Researcher: The target is HypB, a bacterial hydrogenase maturation factor that helps deliver nickel to the enzyme. The site looks awkward. One target helix offers a greasy strip, I41, I44, I48 and L49, but charged R40, E45 and K51 are set along it. Nearby lie the Y19 strand edge and a loop with R128 and H131. How does a small helical binder cover the grease without stranding the charges?

Modeller: By trying changes and comparing each variant with the best design so far, the template. A variant replaces the template only if it is predicted to be stronger. Structures and rankings here all come from computation; no affinity has been measured.

Researcher: These are the starting sequences.
Target, HypB: MCVTCGCHSDAVKIGGIDYTFPAVTQPALGAHAASTEARRIVQIERDILSKNDAEAEANRAFFRANGIMSVNLVSSPGSGKTTLLVRSVADLMPMIPVAVIEGDQQTSNDAERIRATGAPALQINTGRGCHLDSHMVARALPLLAPRPQSYLFIENVGNLVCPSAFDLGEGARAVVISVTEGEDKPVKYPDMFASADVVLVNKIDLLPHLSFDVAALEGSVRKVNRRAEILKVSATTGAGLENWYGWLAARRAALLA
Starting binder, the first template: NPFVEMLRELYEEYGPLNEDVREFLEKMIEIAKDVVRVLEENGGRLSDEDFERFLARIADVFEDILKKLGGDYLSMLYMTLQIMVSLLTAR

In silico complex, binder last:
Amino acid sequence: MCVTCGCHSDAVKIGGIDYTFPAVTQPALGAHAASTEARRIVQIERDILSKNDAEAEANRAFFRANGIMSVNLVSSPGSGKTTLLVRSVADLMPMIPVAVIEGDQQTSNDAERIRATGAPALQINTGRGCHLDSHMVARALPLLAPRPQSYLFIENVGNLVCPSAFDLGEGARAVVISVTEGEDKPVKYPDMFASADVVLVNKIDLLPHLSFDVAALEGSVRKVNRRAEILKVSATTGAGLENWYGWLAARRAALLA
Amino acid sequence: NPFVEMLRELYEEYGPLNEDVREFLEKMIEIAKDVVRVLEENGGRLSDEDFERFLARIADVFEDILKKLGGDYLSMLYMTLQIMVSLLTAR
């Protein structure tokens, strides 16, 4: 666990060691990839993800049947994801029902921060697990009971690696990155950014005090994802949030049509 | 070894929750320790034969647990798989 270093990288930390998982097990096997045993390993990975995908499709069917616009929020730690979510919930809930699933490792009370807005929120404690899976979401849905035609925000565990492989049945995936991070993160974590429907560049209010190159970040996103919307926002000042809410509203309107 | 320690952390978290999961993680830790020993004995490298034998042992254990666990523990299983592959392919 990286808690002892006081610094959090975008790689997964297990036992205090930064680790980047390969996106596909077969490329990691290299010269052995064609062997009988390597094919067994690739099939095992496919079986694990296939079991998740089956329940993700059930979640997706539930959201579609009830007109629920579900959004999976992923980020590195320190991106401001929770602050952005709290602000978004507070701004949106007077207009449209909002509910939140909060995935959290062990001790955080982010669900309580969200409940302080007045929105229904349910915490899934992932323990030492570094991501949500579709089964966890499926178990949360009857307890949370999100209203028809609502927004459902699923705040995933804050890392850029583990959540990338696990479809939750969400209608959209939002990747949050702040201007306090590196412009090259999309090419360092290509699977996460390739999966994004929208990239939220947070903390733009800090830009006058930083040498962060937004165009370089956008270029890095485009190297791995040609389709995602890139939106520049500040959770604290509210700058650019109208574009984020407009994007959500367009996606919800399409779902309801 | 960092990969063995990662598996021990998974064992501490998930082992108490389910007997089959506990046994699975014990087997993976034993395989990982054997991989580390062979790497240390051979200057940080695995022969192609040892690599394939370790893949086979890992696959046997995974195929067994997947028959037992339906849709539970998928994130733990995925993390374990990635740790084991990374251990075998580290340089």

Researcher: The first variant is D48E + Y78I. On the binder's third helix, D48 packs against target H32. On the fourth, Y78 packs on E45, I48, L49, A165 and F166 and hydrogen-bonds to E45. In the computational model, does this tighten or loosen the complex?

Modeller: It loosens the modelled complex, so the template stays. E48 still rests on H32, but I78 keeps only E45, I48 and F166. A likely reason is that isoleucine has no hydroxyl to hydrogen-bond with E45.

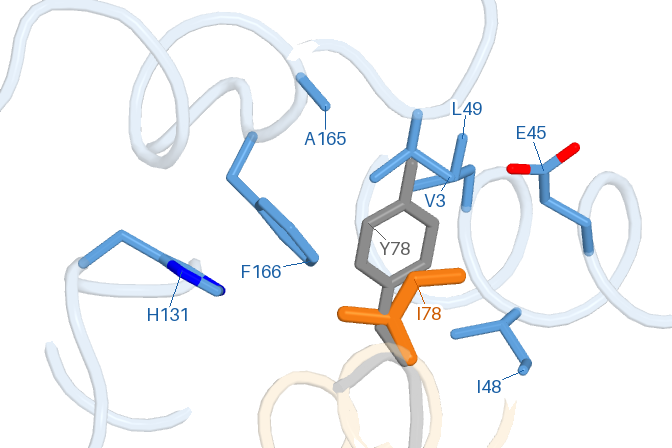
Y78I in close-up, with the old side chain gray, the new one orange, and target residues including E45, I48, L49 and F166 blue. In every panel, a dashed line is a polar contact in that particular model; the description keeps to bonds found in a majority of the models.

Researcher: Next, F3G + E52N + L66Y. F3, on the first helix, packs on target Y19; E52 hydrogen-bonds to H32 and S35; L66 packs on I48 and K51. Is the variant a stronger or weaker binder than the template?

Modeller: Neither; it is predicted to be about on par, and the template stays. G3 hardly reaches Y19. N52 keeps S35 and leans on E37, while Y66 swaps I48 for D47, bonding to its backbone, and still covers K51. Perhaps the new polar contacts offset the lost packing.

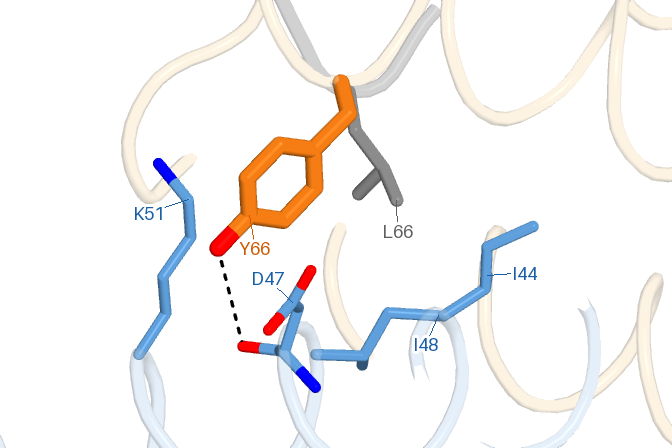
L66Y in close-up, near target residues I44, D47, I48 and K51.

Researcher: Now E63W + Y78V + I83W. E63 pairs with R40 and packs on I44, Y78 makes the contacts already described, and I83 packs on I14. Positive, negative or null for affinity?

Modeller: Negative, most likely, by the model's ranking; the template stays. W63 packs on Q43, I44 and D47 but loses the salt bridge. V78 keeps just I48 and F166, and W83 lands on R128. Valine is smaller than tyrosine and lacks its hydroxyl, which may be part of the cost, though three changes are mixed here.

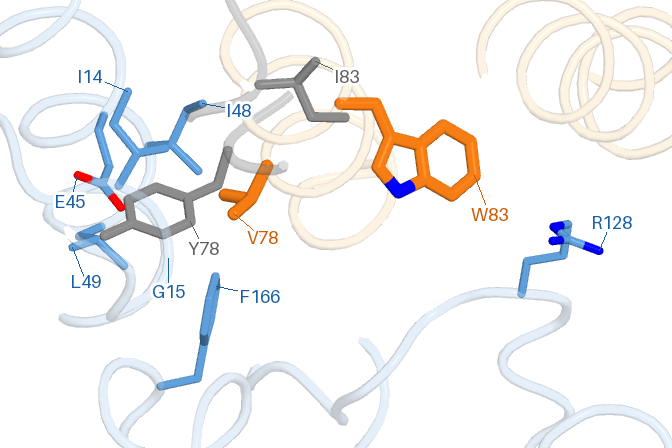
Y78V and I83W in close-up, with target residues including I14, E45, I48, R128 and F166.

Researcher: Then Y14S + A59Y + E63Q + S75L. Y14 only grazes T126 and G129, A59 packs on R40, E63 has its salt bridge to R40, and S75 packs on H131. Does this hurt or help predicted binding?

Modeller: Neither, so the template stays. S14 touches nothing steadily, and Q63 loses the salt bridge, as does the unchanged D60. In return, Y59 covers R40 and I44, and L75 packs on G129, H131 and M136. The added nonpolar contact may make up for the lost charge pairing.

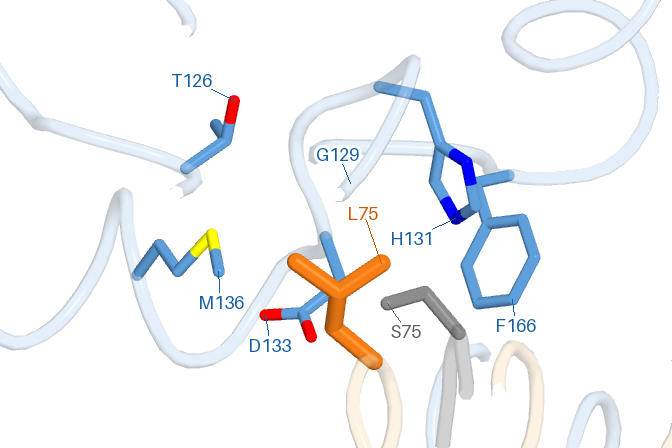
S75L in close-up, with target residues including G129, H131, D133 and M136.

Researcher: L74A + V85I is next. L74 packs on I48, K51 and N52; V85 packs on T25. What outcome for binding would you anticipate?

Modeller: Essentially no change is predicted, and the template stays. A74 makes only slight contact, while I85 extends from T25 to L29 and I41. Isoleucine's extra bulk may compensate for what alanine gives up.

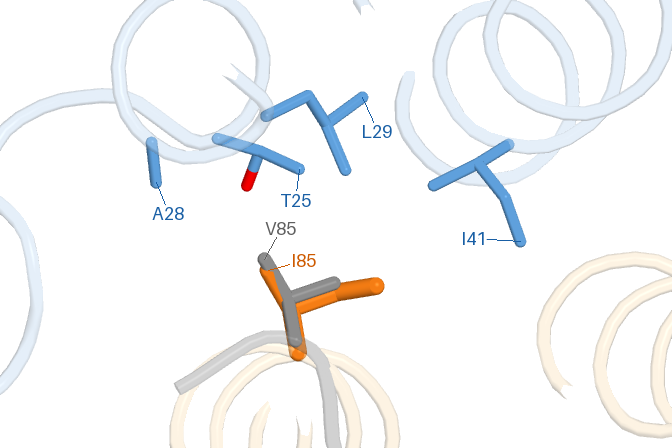
V85I in close-up, beside target residues T25, A28, L29 and I41.

Researcher: Consider E13D + F62M. E13, on the first helix, packs on G127 and R128, and F62 packs on I44 and I48. Is this an upgrade over the template for binding?

Modeller: Yes, it's a predicted upgrade, and both changes carry forward. D13 now forms a salt bridge with R128 and its side chain hydrogen-bonds to that residue's backbone. M62 keeps I44 but not I48. The shorter acid may suit R128 better, though the pair was not tested separately.

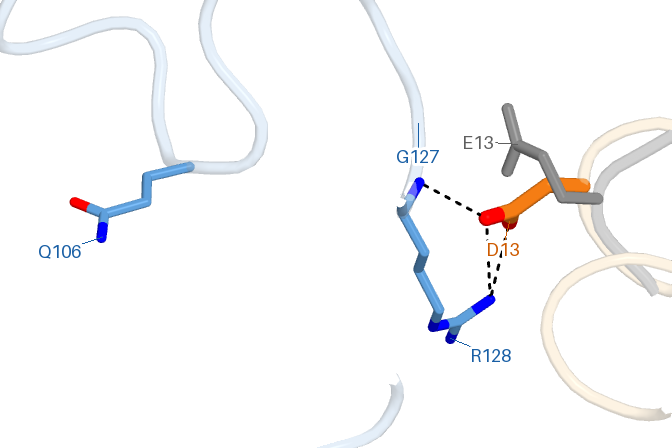
E13D in close-up, with target residues Q106, G127 and R128.

Researcher: On that new template, E9Q + G71T + D72E + I83T. E9 packs on G15 and R128 and pairs with R128's charge. In the loop before the last helix, G71 barely meets H135 and D72 packs on it. I83 packs on F21. Does the modelled complex tighten or loosen?

Modeller: It tightens, by prediction, and all four changes carry forward. T71 now hydrogen-bonds to E55 and H135, and E72 still packs on H135. Q9 keeps only packing on R128, and T83 has no steady contact. Threonine's hydroxyl, which glycine lacks, is a plausible contributor, but nothing isolates it.

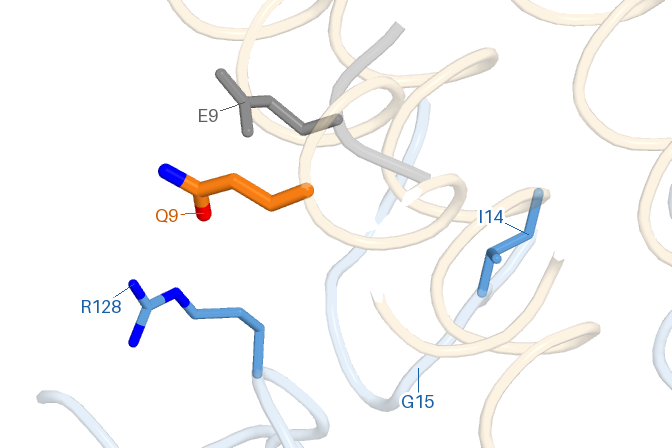
E9Q in close-up, near target residues I14, G15 and R128.

Researcher: Now A59K + L66F + L69V + L74K. A59 packs on R40; L66 covers I48 and K51; L69 just brushes K51. L74 packs on I48, K51 and N52, and its backbone hydrogen-bonds to D133. Stronger or weaker than the template?

Modeller: Far weaker, as predicted, so the template stays. The model no longer settles on a trustworthy placement for the binder, so there are no new contacts to interpret. One possible factor is charge: both lysines replace residues that sat against positive target side chains, R40 and K51.

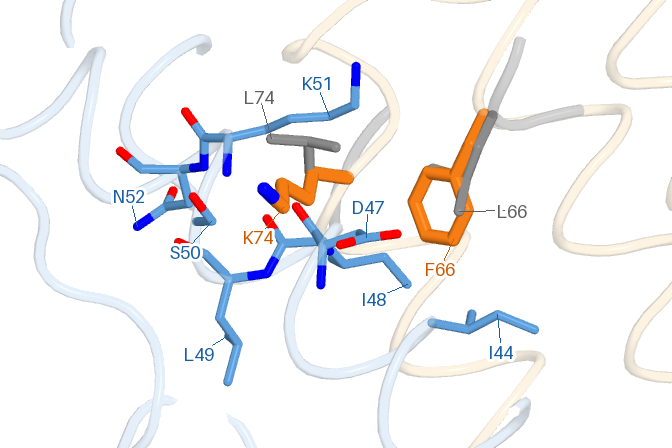
L74K and L66F, with the variant laid onto the earlier design's pose, near target residues including I44, I48, K51 and N52.

Researcher: Y14F + D60I + L69F follows. Y14's side chain now hydrogen-bonds to T126's backbone, D60 has a salt bridge with R40, and L69 brushes K51. Positive, negative or null?

Modeller: Null, most likely, on the predictions; the template stays. F14 loses the hydrogen bond and I60 the salt bridge, while F69's backbone bonds to K51. E63 remains as an acidic neighbor for R40, which may be why losing D60 is tolerated.

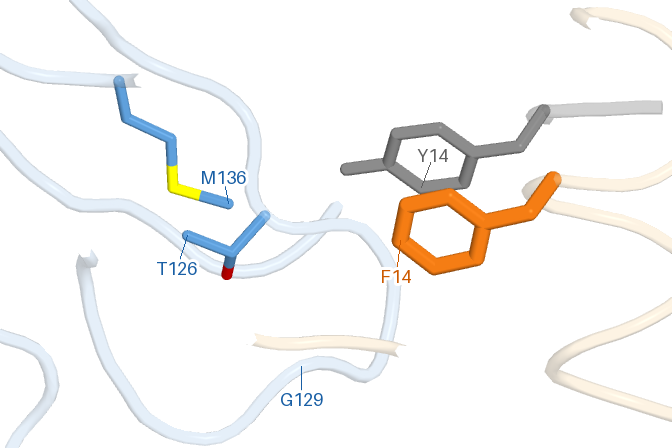
Y14F in close-up, beside target residues T126, G129 and M136.

Researcher: Next, D13E + A56E. D13 packs on G127 and R128 and hydrogen-bonds to R128's backbone. A56 packs on E37. Does the variant hurt or help binding?

Modeller: It hurts, according to the model, and the template stays. E13 keeps the backbone hydrogen bond but no longer packs on R128. E56 sits close to E37, and two negative charges there probably repel. The contacts can't divide the loss between the two changes.

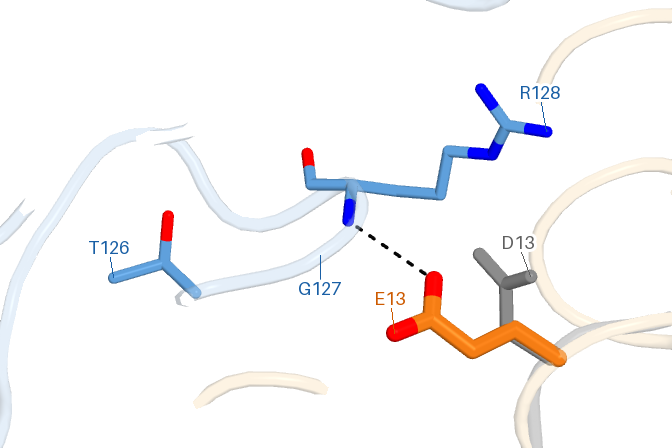
D13E, with the old binder laid onto the new pose, near target residues T126, G127 and R128.

Researcher: What would you anticipate for A56H + L66D + L81Y + T89I? A56 and L66 have the contacts already given, L81 packs on I41 and E45, and T89 touches nothing steadily.

Modeller: A decline in predicted binding, so the template stays. Yet there are gains: H56 hydrogen-bonds to E37 and R40, Y81 reaches V24 and bonds to E45, and I89 packs on P22. D66 pairs with K51 but gives up I48 and sits near D47, whose like charge may be the penalty.

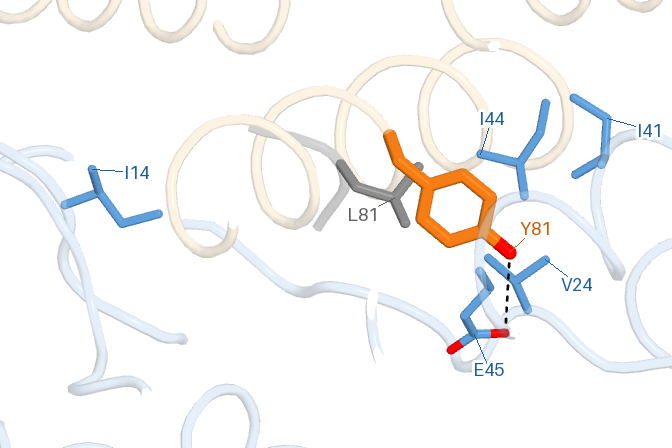
L81Y in close-up, with target residues including V24, I41, I44 and E45.

Researcher: Then D13E + E52D + L55K + L74F. D13 and L74 are as before, E52 hydrogen-bonds to S35, and L55 packs on E37, A38 and I41. Is it an upgrade for binding?

Modeller: No, it's a large predicted downgrade, and the template stays. E13 keeps its hydrogen bond to R128's backbone but loses its packing. D52 and F74 make only faint contact, and K55 retains E37 alone. Putting a charged lysine where leucine met A38 and I41 is a likely cost, though not separable from the rest.

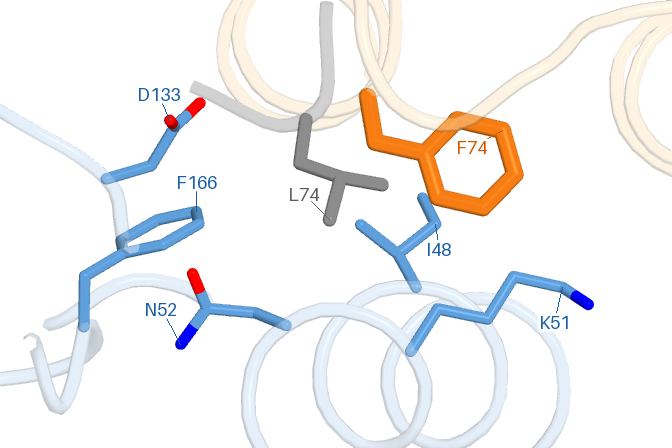
L74F in close-up, near target residues I48, K51, N52, D133 and F166.

Researcher: F3Y + D20Y + T80V is next. In the current template none of these three binder residues makes steady target contact. Does the modelled complex tighten or loosen?

Modeller: It tightens, by prediction, and all three changes carry forward. Y3 now packs on Y19, a pairing of two aromatic rings that may help. Y20 and V80 still touch nothing on the target, so the contacts don't show whether they contribute.

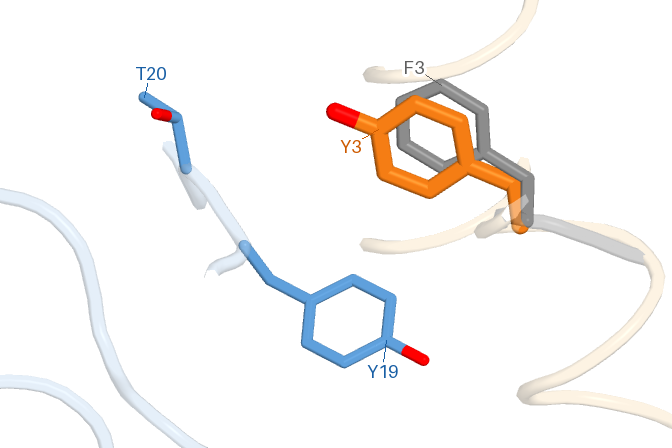
F3Y, with the old binder laid onto the new pose, near target residues Y19 and T20.

Researcher: On this template, P2R + I58T. P2's backbone hydrogen-bonds to Y19, and I58 packs on I41. Stronger or weaker?

Modeller: Neither; predicted binding is about on par, and the template stays. R2 keeps the backbone bond, packs on Y19 and adds a side-chain hydrogen bond to D18's backbone. T58 still packs on I41. Arginine's gain may be offset by threonine's smaller nonpolar surface.

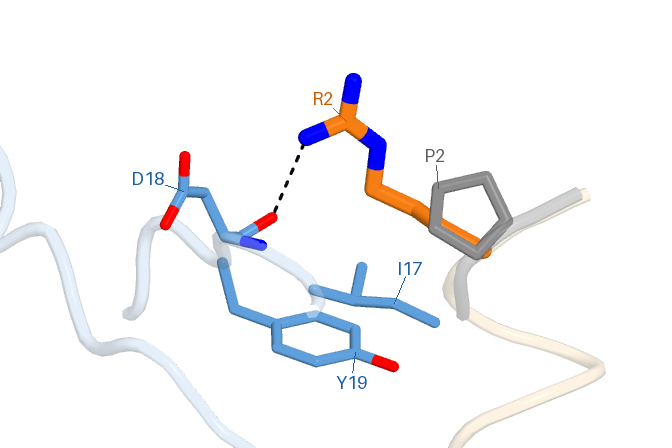
P2R in close-up, with target residues I17, D18 and Y19.

Researcher: Now E72P + Q82E + V85I. E72 packs on H135. Q82 packs on F21 and hydrogen-bonds to P22's backbone. V85 packs on T25. Positive, negative or null for affinity?

Modeller: Negative, most likely, and by a large predicted margin; the template stays. P72 still meets H135, and I85 again adds L29 and I41, but E82 has no steady contact. Target E45 lies nearby, so a negative charge at 82 may be unwelcome. V85I was in a variant that held level earlier, so it is a less likely culprit.

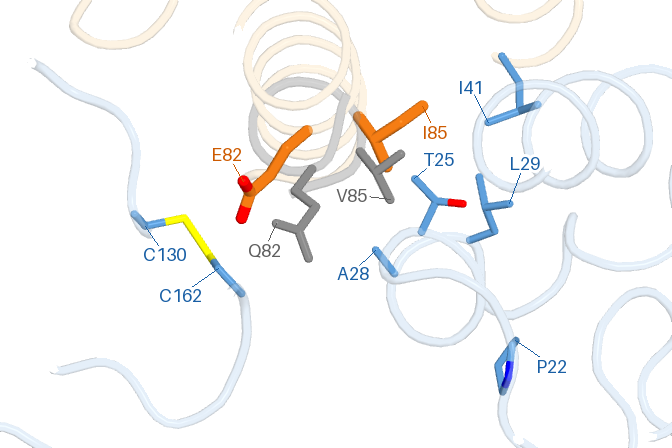
V85I and Q82E in close-up, with target residues including P22, T25, L29 and I41.

Researcher: Last, M6N + D48Y + Y78W. M6 packs on I14 and Y19, D48 packs on and hydrogen-bonds to H32, and Y78 still packs on E45, I48, L49 and F166 with its bond to E45. Does this hurt or help?

Modeller: It hurts badly in the model, and the template stays. The binder's pose shifts, N6 touches nothing steadily, and Y48 trades H32 for T25. W78 packs widely, adding G15 and H131, but loses the hydrogen bond to E45. Polar asparagine is a poor replacement for methionine against I14 and Y19, which may contribute.

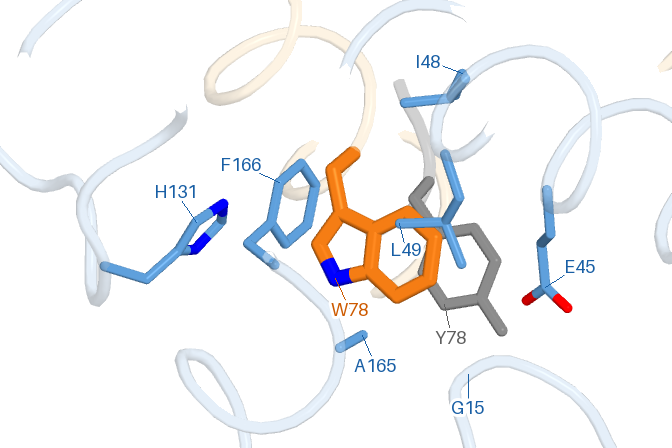
Y78W in close-up, near target residues including G15, E45, I48, H131 and F166.

Researcher: So which design finishes best?

Modeller: The template from F3Y + D20Y + T80V. It also carries E13D + F62M and E9Q + G71T + D72E + I83T, and is predicted to be far better than the starting binder.
Best design: NPYVEMLRQLYEDYGPLNEYVREFLEKMIEIAKDVVRVLEENGGRLSDEDFERFLARIADVMEDILKKLGTEYLSMLYMVLQTMVSLLTAR

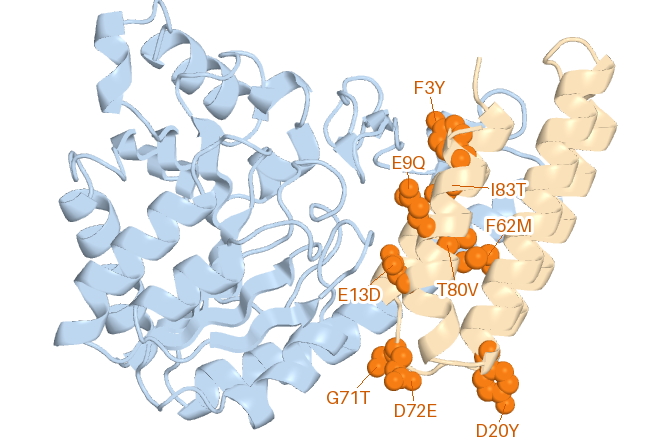
The whole final complex, target pale blue and binder pale orange, with the side chains changed from the start (F3Y, E9Q, E13D, D20Y, F62M, G71T, D72E, T80V, I83T) as orange spheres.

Researcher: What does this target want from a binder?

Modeller: On the greasy strip, the predictions favor nonpolar side chains at 55, 62, 66, 74 and 81, with tyrosine at 78 to pack there and hydrogen-bond to E45. Isoleucine, valine and tryptophan at 78 all appear in weaker variants. Position 74 seems to tolerate alanine, but lysine and phenylalanine both came with large losses. At 66, tyrosine held level, while aspartate came with a decline.

Researcher: And the charges?

Modeller: Aspartate at 13, facing R128, is the most consistent signal: it arrived with a gain, and both returns to glutamate came with losses, though never alone. Acids at 60 and 63 suit R40, but variants lacking one of them can hold level. Small alanine at 56 looks safer than glutamate or histidine beside E37. Glutamine at 82 looks safer than glutamate.

Researcher: The edges?

Modeller: Methionine at 6 covers I14 and Y19, and tyrosine at 3 adds packing on Y19. Threonine at 71 offers hydrogen bonds to E55 and H135. What the predictions disfavor is lysine against the strip or near R40 and K51, extra acid near E37, D47 or E45, and bulk that costs a specific polar contact. Because every variant combined changes, these are leanings to test one at a time.